Student: The target is the CRISPR-associated endoribonuclease Cas2 from Desulfovibrio.

Target sequence: MDGHYLVLYDIADNRRLARAASIVLDYGVRVQRSVYEVYLTQHTLQVLQCRLAAVIDPEEDGVKIFPLCESCAGRRRACGATLPQASEPLPWTVI

Starting antibody Fv: VH: EVQLVESGGGVVQPGRSLRLSCAASEFTFSDYTMHWVRQAPGKGLEWVALIVHPGNIKYYADSVKGRFTISRDNSKNTLYLQMNSLRAEDTAVYYCARAFFDTESGSFGLDVWGQGTTVTVSS VL: EIVMTQSPAFMSATPGDKVNISCKASQDIETDLNWYQQKPGEAAIFIIQEVSTVRPGISPRFSGSGYGTDFTLTINNIESEDAAYYFCLQTEELPWTFGGGTKVEIK

Predicted structure:
Amino acid sequence: MDGHYLVLYDIADNRRLARAASIVLDYGVRVQRSVYEVYLTQHTLQVLQCRLAAVIDPEEDGVKIFPLCESCAGRRRACGATLPQASEPLPWTVI
Amino acid sequence: EVQLVESGGGVVQPGRSLRLSCAASEFTFSDYTMHWVRQAPGKGLEWVALIVHPGNIKYYADSVKGRFTISRDNSKNTLYLQMNSLRAEDTAVYYCARAFFDTESGSFGLDVWGQGTTVTVSS
Amino acid sequence: EIVMTQSPAFMSATPGDKVNISCKASQDIETDLNWYQQKPGEAAIFIIQEVSTVRPGISPRFSGSGYGTDFTLTINNIESEDAAYYFCLQTEELPWTFGGGTKVEIK
């Protein structure tokens, strides 16, 4: 649960995009456009999800958070090429 | 004023090690991702590494991966670069730099740079 | 890795001239391009943010333009204090990469 994650988002509005980026940067770094590597504990994962839910539009925007294995976190290229969790439930909720 | 001061540069033989330090002042160091950038004599700049503010995410240029380790001590407001297995091509002025993010535009950069410390690797 | 190609490598200008420095990316970086100024023995200074935004405290004589792969730094009414090394930086993706730099001298 604690460890590295990839945060990927597709946000339709430029203002919401900048706000989401500002939030995610509290936990990590942008690797490329709309793709971030973050480090989260169980607690900060919940906080991140709540903060993102407060700024996105659930009808227009999408956010996906994927855990990285320890070896994948050590090989950045492998993380980009090996994201096979397409069918899993979304890691975040809107409350 | 925001300040970054590098130290630890010197002349060493190939295969040896050096540790660079970057002392930060006049800003909350623990809130910022930090970078190392280098410039070989008569050459352009090369990005070397970054470390995120809690210290648990690091990225390296391929030219230094496996030989260099970036680290930070937030209690001392200090960024480090451990350089092992040094080669002649590592000869450069090494700069530390502070990550910048513009919350209005969403753009990134390096807004504060140190004066640099010189590393010379020669026999 | 994105290669940034900067030209010219060197130029000499007369006070009052308009100077253009080119930076080209090997792939589309949209607007993720910054410009920096560095004088000998000094720390680099962030002068142009995201192609065209002049940083606080930087002379309005500096301007920037471009999109995608082709970018230009322009120095209008160049002054002797502008003699420096200028370089671009792409921030589109890691590893961040710099242009080769342009040394500007003033006669």

Tutor: The structures and binding outcomes we discuss are all computed predictions, not measurements.

Student: I number each chain sequentially, with H: and L: marking the binder's heavy and light chains and no prefix for the target. What is the predicted effect of H:Tyr59Ile with L:Leu94Phe on binding?

Tutor: Strongly negative. In the starting design, H:Tyr59 lies against target Val29, Val31 and Glu37 and hydrogen-bonds to Glu37, while L:Leu94 touches Val31 and pairs with it backbone to backbone. Isoleucine has neither the ring nor the hydroxyl of tyrosine, and phenylalanine is bulkier than leucine. The candidate cannot be placed reliably on the target, and either change could be responsible. The start remains the parent, meaning the best design so far, on which each candidate is built.

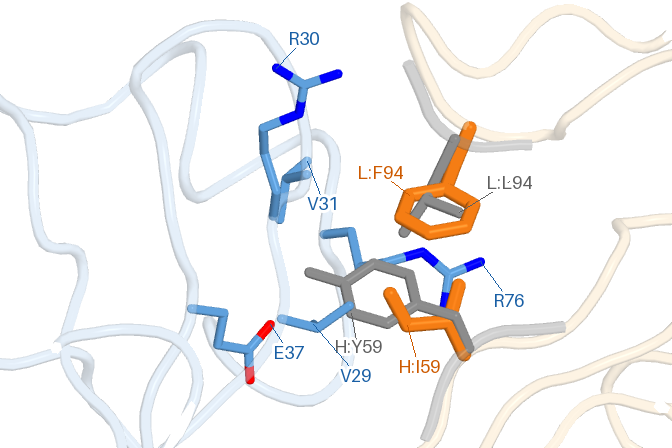
H:Tyr59Ile and L:Leu94Phe laid onto the parent's pose near Val29, Val31 and Glu37, with old side chains gray, new ones orange and target residues blue. These views use one predicted model apiece and draw its polar contacts as dashes; the text counts only contacts that most of the models share.

Student: With H:Phe108Val and L:Asp32Pro, would you expect a stronger or weaker binder?

Tutor: Much weaker, by prediction. The parent's H:Phe108 rests on Leu25 and Arg30, and L:Asp32 forms salt bridges with Arg30 and Arg33. No dependable binding arrangement emerges for the candidate, so I can only infer that losing the ring, the charge or both is costly.

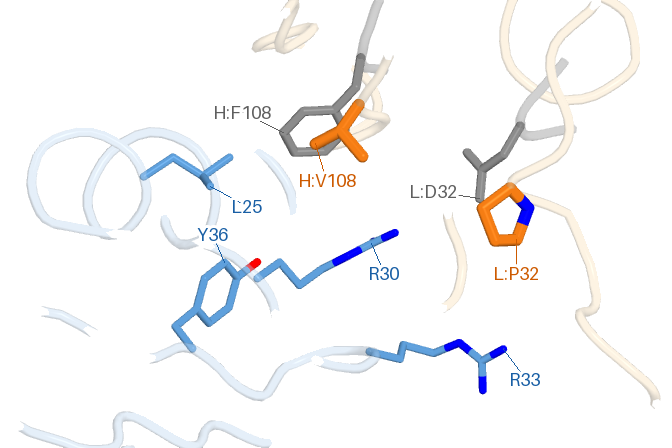
H:Phe108Val and L:Asp32Pro beside target Leu25, Arg30, Arg33 and Tyr36.

Student: Does the candidate with H:Asn56Thr and H:Thr103Glu gain or lose affinity?

Tutor: It gains predicted affinity and becomes the parent. H:Thr56 stays against Tyr39 but gives up the asparagine's backbone hydrogen bond to target His4. H:Glu103 only grazes Ala18 and Ser22, as the threonine does. These contacts don't explain the gain.

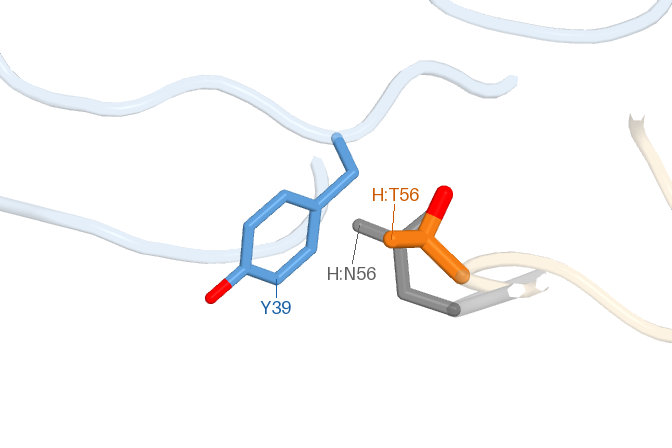
H:Asn56Thr next to target Tyr39.

Student: Does L:Ile29Val make this a better or a worse binder?

Tutor: Neither; it stays comparable in the model. Both residues merely brush Arg33, so trimming a methyl group probably matters little to the interface. The parent keeps L:Ile29.

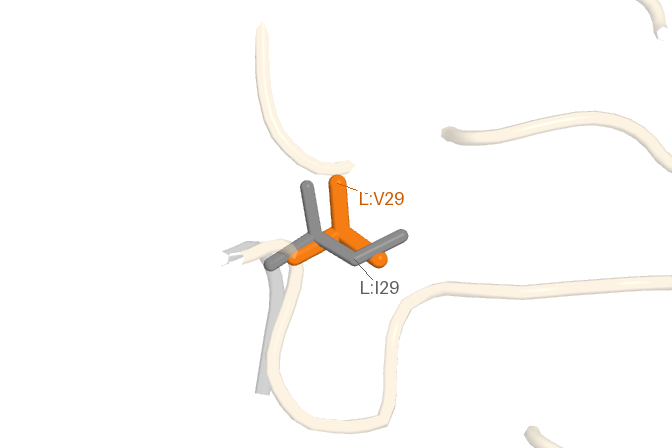
L:Ile29Val, with no target residue near enough to be drawn.

Student: Would you keep or drop a candidate combining H:Val52Asn, H:Pro54Arg, L:Asp32Glu and L:Glu93Ala?

Tutor: Keep it; predicted binding improves, and all four changes enter the parent. In CDR-H2, H:Val52 sits against Gly28 and Val29, whereas H:Asn52 only skims them and Tyr27. H:Arg54 just reaches Asp26, where the proline has no lasting contact, and nearby H:Ile57 settles onto Gly28. L:Glu32 preserves the salt bridge to Arg30, and L:Ala93 still meets Gln32. A positive charge near Asp26 may help, but no single change can take the credit.

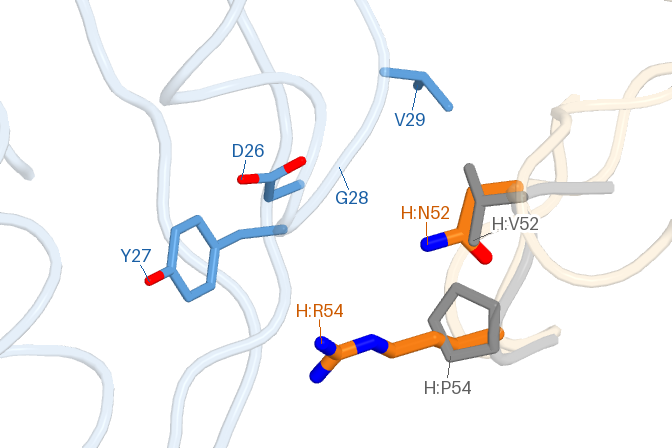
H:Val52Asn and H:Pro54Arg along target Asp26, Tyr27, Gly28 and Val29.

Student: What does H:Asn52His do to predicted binding?

Tutor: Positive. In place of the asparagine's glancing contact, histidine fits against Tyr27, Gly28 and Val29 and hydrogen-bonds to the backbone of Leu25 and Gly28. Its ring offers both a flat surface and polar nitrogens, which seems to suit this spot where a target helix gives way to a strand. Elsewhere, H:Arg54 gains a hydrogen bond to the Asp26 backbone, and the L:Ile29 backbone gains one to Arg33. This is the new parent.

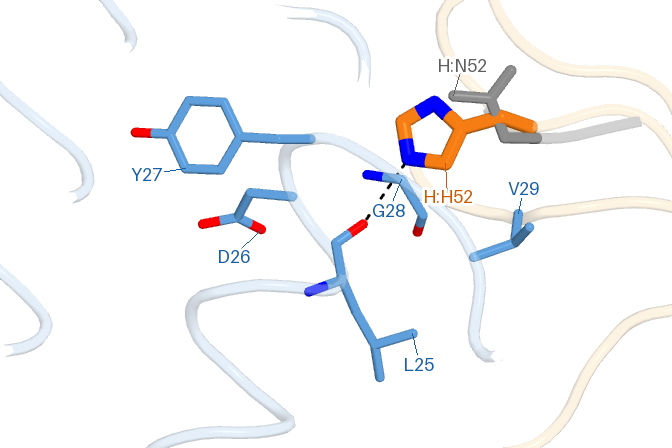
H:Asn52His beside the target stretch from Leu25 to Val29.

Student: Would H:Phe101Pro with L:Glu30Arg give a stronger or weaker binder?

Tutor: A far weaker one in the model. H:Phe101, in CDR-H3, covers Ala21, Ser22 and Leu25 on the target helix, and proline loses that hold. L:Glu30 forms a salt bridge with Arg33, while arginine keeps the contact but puts two positive charges together. The L:Ile29 hydrogen bond also goes. Both changes plausibly hurt, and the parent stands.

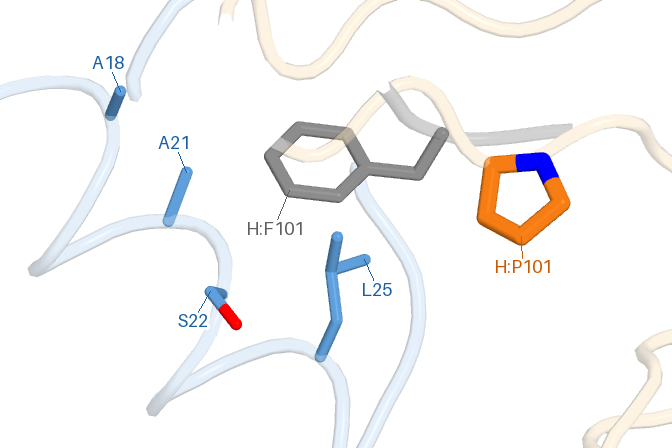
H:Phe101Pro facing target Ala18, Ala21, Ser22 and Leu25.

Student: Is affinity gained or lost with H:Ser105Ala, H:Gly106Arg, H:Phe108Val and L:Glu92Pro?

Tutor: A great deal of predicted affinity is lost. Position H:105 has no stable contact either way, and H:Arg106 reaches Asn14 and Ala18, where glycine only brushes Ala18. However, H:Val108 lets go of Leu25 and Arg30. L:Pro92 retains the backbone pairing with Arg33 but loses the glutamate's salt bridge and close fit. Those losses probably outweigh the added contact.

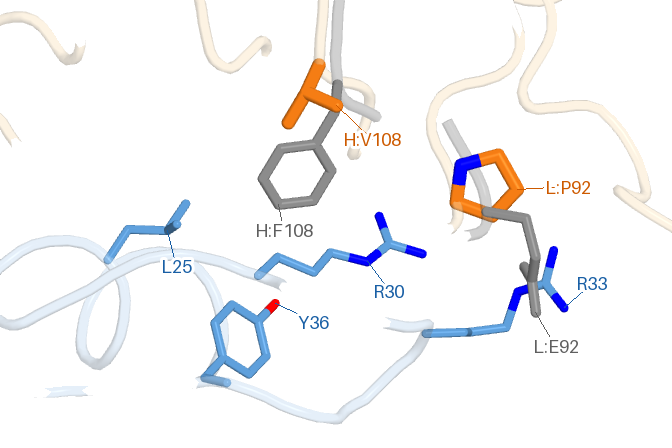
L:Glu92Pro and H:Phe108Val with target Leu25, Arg30, Arg33 and Tyr36.

Student: Is the binder better or worse with H:Thr33Phe?

Tutor: Much worse, the prediction says. This CDR-H1 threonine hardly reaches Val29, while phenylalanine presses on both Leu25 and Val29. CDR-H2 contacts shift as well: H:His52 leaves Tyr27, H:Thr56 leaves Tyr39, and H:Ile57 trades Glu37 for Val29 and Tyr39. The large ring seems to win its own contacts by disturbing its neighbours.

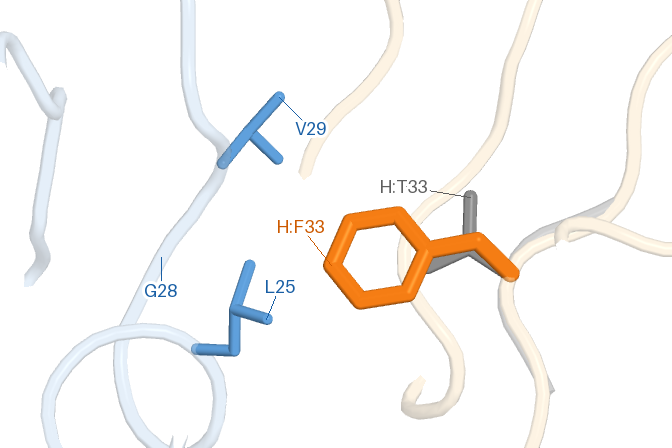
H:Thr33Phe near target Leu25, Gly28 and Val29, with the parent laid onto the candidate's pose.

Student: Would you keep L:Glu32Asp or drop it?

Tutor: Either way; predicted binding hardly shifts. Aspartate keeps the salt bridge to Arg30 and adds one to Arg33, while the L:Ile29 hydrogen bond to Arg33 disappears. Either acid appears to serve here, and the parent retains glutamate.

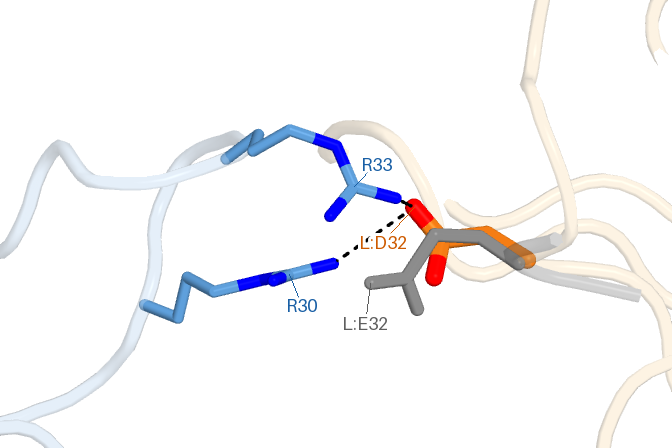
L:Glu32Asp with target Arg30 and Arg33.

Student: What is the effect of reverting with H:Thr56Asn?

Tutor: Strongly negative, as modelled. Threonine nestles against Tyr39, but asparagine now only grazes it, and H:Ile57 again exchanges Glu37 for Val29 and Tyr39. This isolates one of the earlier paired changes and shows that H:Thr56 matters in the present parent. Its branched side chain may steady the loop against the tyrosine ring.

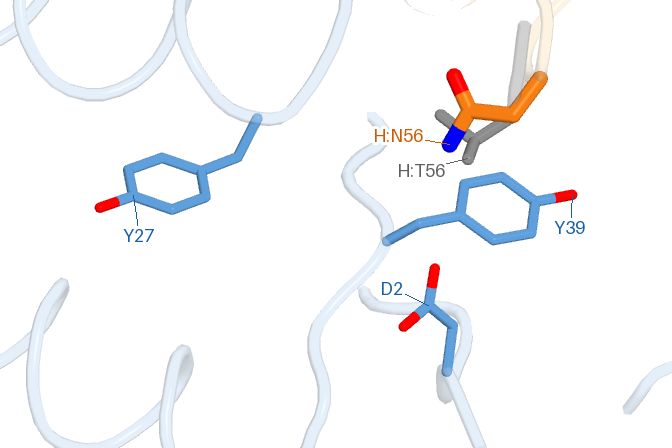
H:Thr56Asn among target Asp2, Tyr27 and Tyr39.

Student: Would you call a candidate with H:Thr56Tyr, H:Phe101Leu, L:Leu94Trp and L:Pro95Tyr stronger or weaker?

Tutor: It is predicted to be far weaker. In the parent, H:Thr56 meets Tyr39, H:Phe101 the helix and L:Leu94 Val31, while L:Pro95 makes no consistent contact. Three new aromatic side chains could crowd the interface, but the candidate's placement is too uncertain to show what fails.

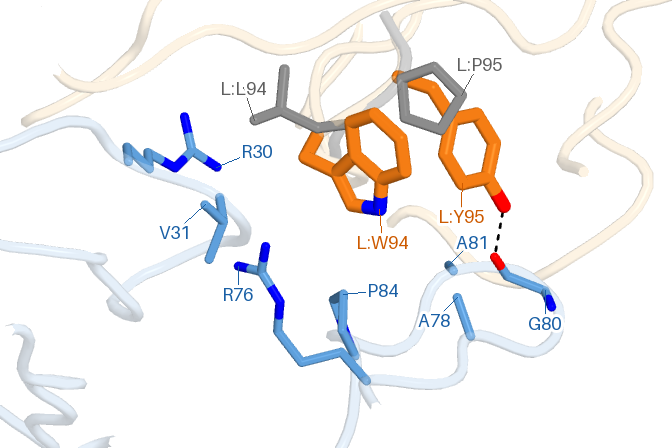
L:Leu94Trp and L:Pro95Tyr near target Arg30, Val31, Arg76 and Pro84.

Student: Does H:Phe101His with L:Glu30Asp gain or lose affinity against the parent?

Tutor: It loses predicted affinity. Histidine still covers Ala21, Ser22 and Leu25, and aspartate still forms the salt bridge to Arg33. The L:Ile29 hydrogen bond is lost, but that also happens with L:Glu32Asp at no clear cost, so the contacts explain little. Perhaps the more polar ring suits this largely nonpolar patch less well, or the shorter acid fits less comfortably.

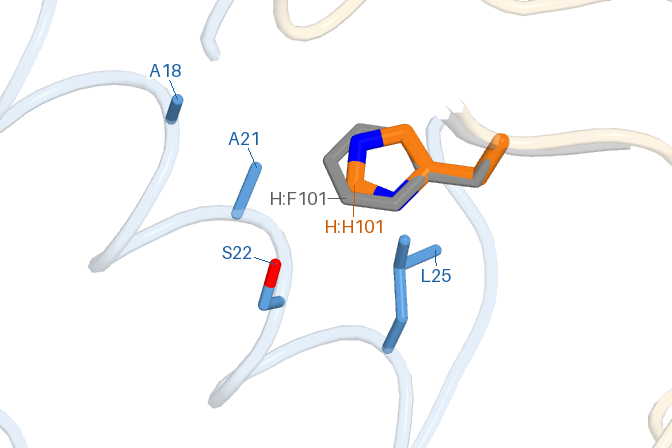
H:Phe101His facing target Ala18, Ala21, Ser22 and Leu25.

Student: Do H:Phe108Val and L:Pro95Arg make a better or a worse binder?

Tutor: A worse one, by prediction. H:Val108 reaches Arg30 but no longer Leu25, and H:Ile57 picks up Val29. Neither residue at L:95 engages the target consistently, though replacing proline could alter the loop. Every candidate carrying H:Phe108Val falls behind, which suggests the ring matters, but that change never appears alone.

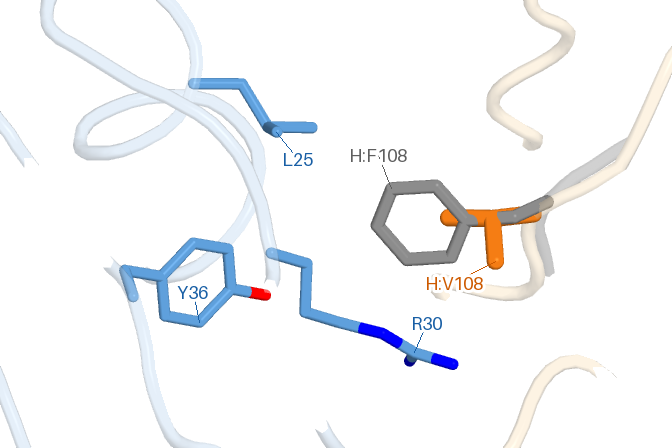
H:Phe108Val beside target Leu25, Arg30 and Tyr36.

Student: Would you keep or drop L:Leu94Pro?

Tutor: Drop it; predicted binding suffers badly. Proline still touches Val31, but the backbone hydrogen bond to it is gone, probably because proline has no amide hydrogen to donate. The losses spread: H:Leu50 comes off Val29, H:Tyr59 no longer lies against Glu37, and L:Ile29 loses its bond to Arg33. The pairing with this target strand may help align both binder chains.

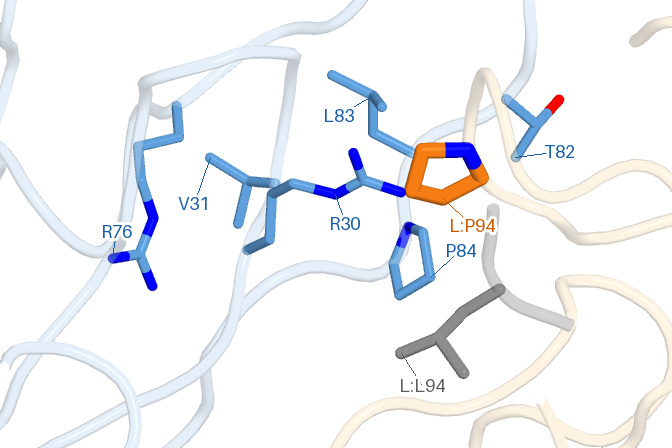
L:Leu94Pro near target Arg30, Val31 and Arg76.

Student: What is the effect on binding of H:Arg54Tyr with L:Leu94Tyr?

Tutor: Strongly negative in the model. H:Arg54 hydrogen-bonds to the Asp26 backbone and leans on Tyr27, whereas H:Tyr54 only skims Asp26. L:Tyr94 loses the backbone pairing and just brushes Arg30 and Val31. The H:Leu50 contact with Val29 and the L:Ile29 bond also go. Each aromatic tried at L:94 accompanies a large loss, which hints at limited room, although other changes always come with it.

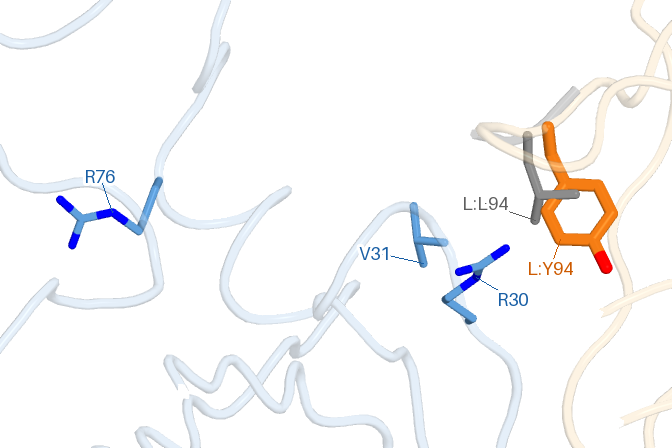
L:Leu94Tyr with target Arg30, Val31 and Arg76.

Student: Which design comes out best overall?

Tutor: The parent established by H:Asn52His, which is predicted to bind far better than the start. Relative to the start, it carries H:Val52His, H:Pro54Arg, H:Asn56Thr, H:Thr103Glu, L:Asp32Glu and L:Glu93Ala.

Its sequence: VH: EVQLVESGGGVVQPGRSLRLSCAASEFTFSDYTMHWVRQAPGKGLEWVALIHHRGTIKYYADSVKGRFTISRDNSKNTLYLQMNSLRAEDTAVYYCARAFFDEESGSFGLDVWGQGTTVTVSS VL: EIVMTQSPAFMSATPGDKVNISCKASQDIETELNWYQQKPGEAAIFIIQEVSTVRPGISPRFSGSGYGTDFTLTINNIESEDAAYYFCLQTEALPWTFGGGTKVEIK

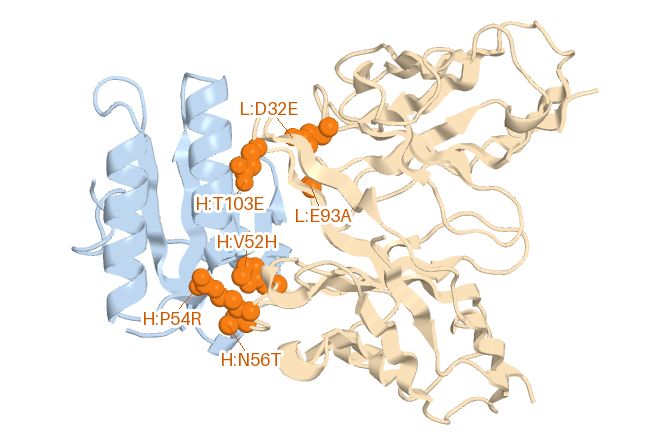
The whole final complex, with the target pale blue, the binder pale orange and side chains that differ from the start as orange spheres.

Student: So what does this target want from a binder?

Tutor: Along target Leu25 to Val29 and Glu37 to Tyr39, the predictions favor a closely fitted CDR-H2. Single changes support histidine at H:52, which bonds to the target backbone, and threonine at H:56, against Tyr39. H:Leu50, H:Arg54, H:Ile57 and H:Tyr59 add contacts around them.

Over Ala21, Ser22, Leu25 and Arg30, they favor phenylalanine at H:101 and H:108. Around Arg30 and Arg33, they favor acids at L:30, L:32 and L:92. These preferences rest mostly on combined changes, though a single change shows that either acid serves at L:32. Beside Val31, they favor leucine at L:94, with its backbone free to pair with the target strand.

They argue against proline at L:94, phenylalanine at H:33 and asparagine at H:56. With less certainty, they also argue against aromatics at L:94, a positive charge facing Arg33, proline in place of the light-chain acids, and smaller or more polar replacements for the CDR-H3 phenylalanines at H:101 and H:108.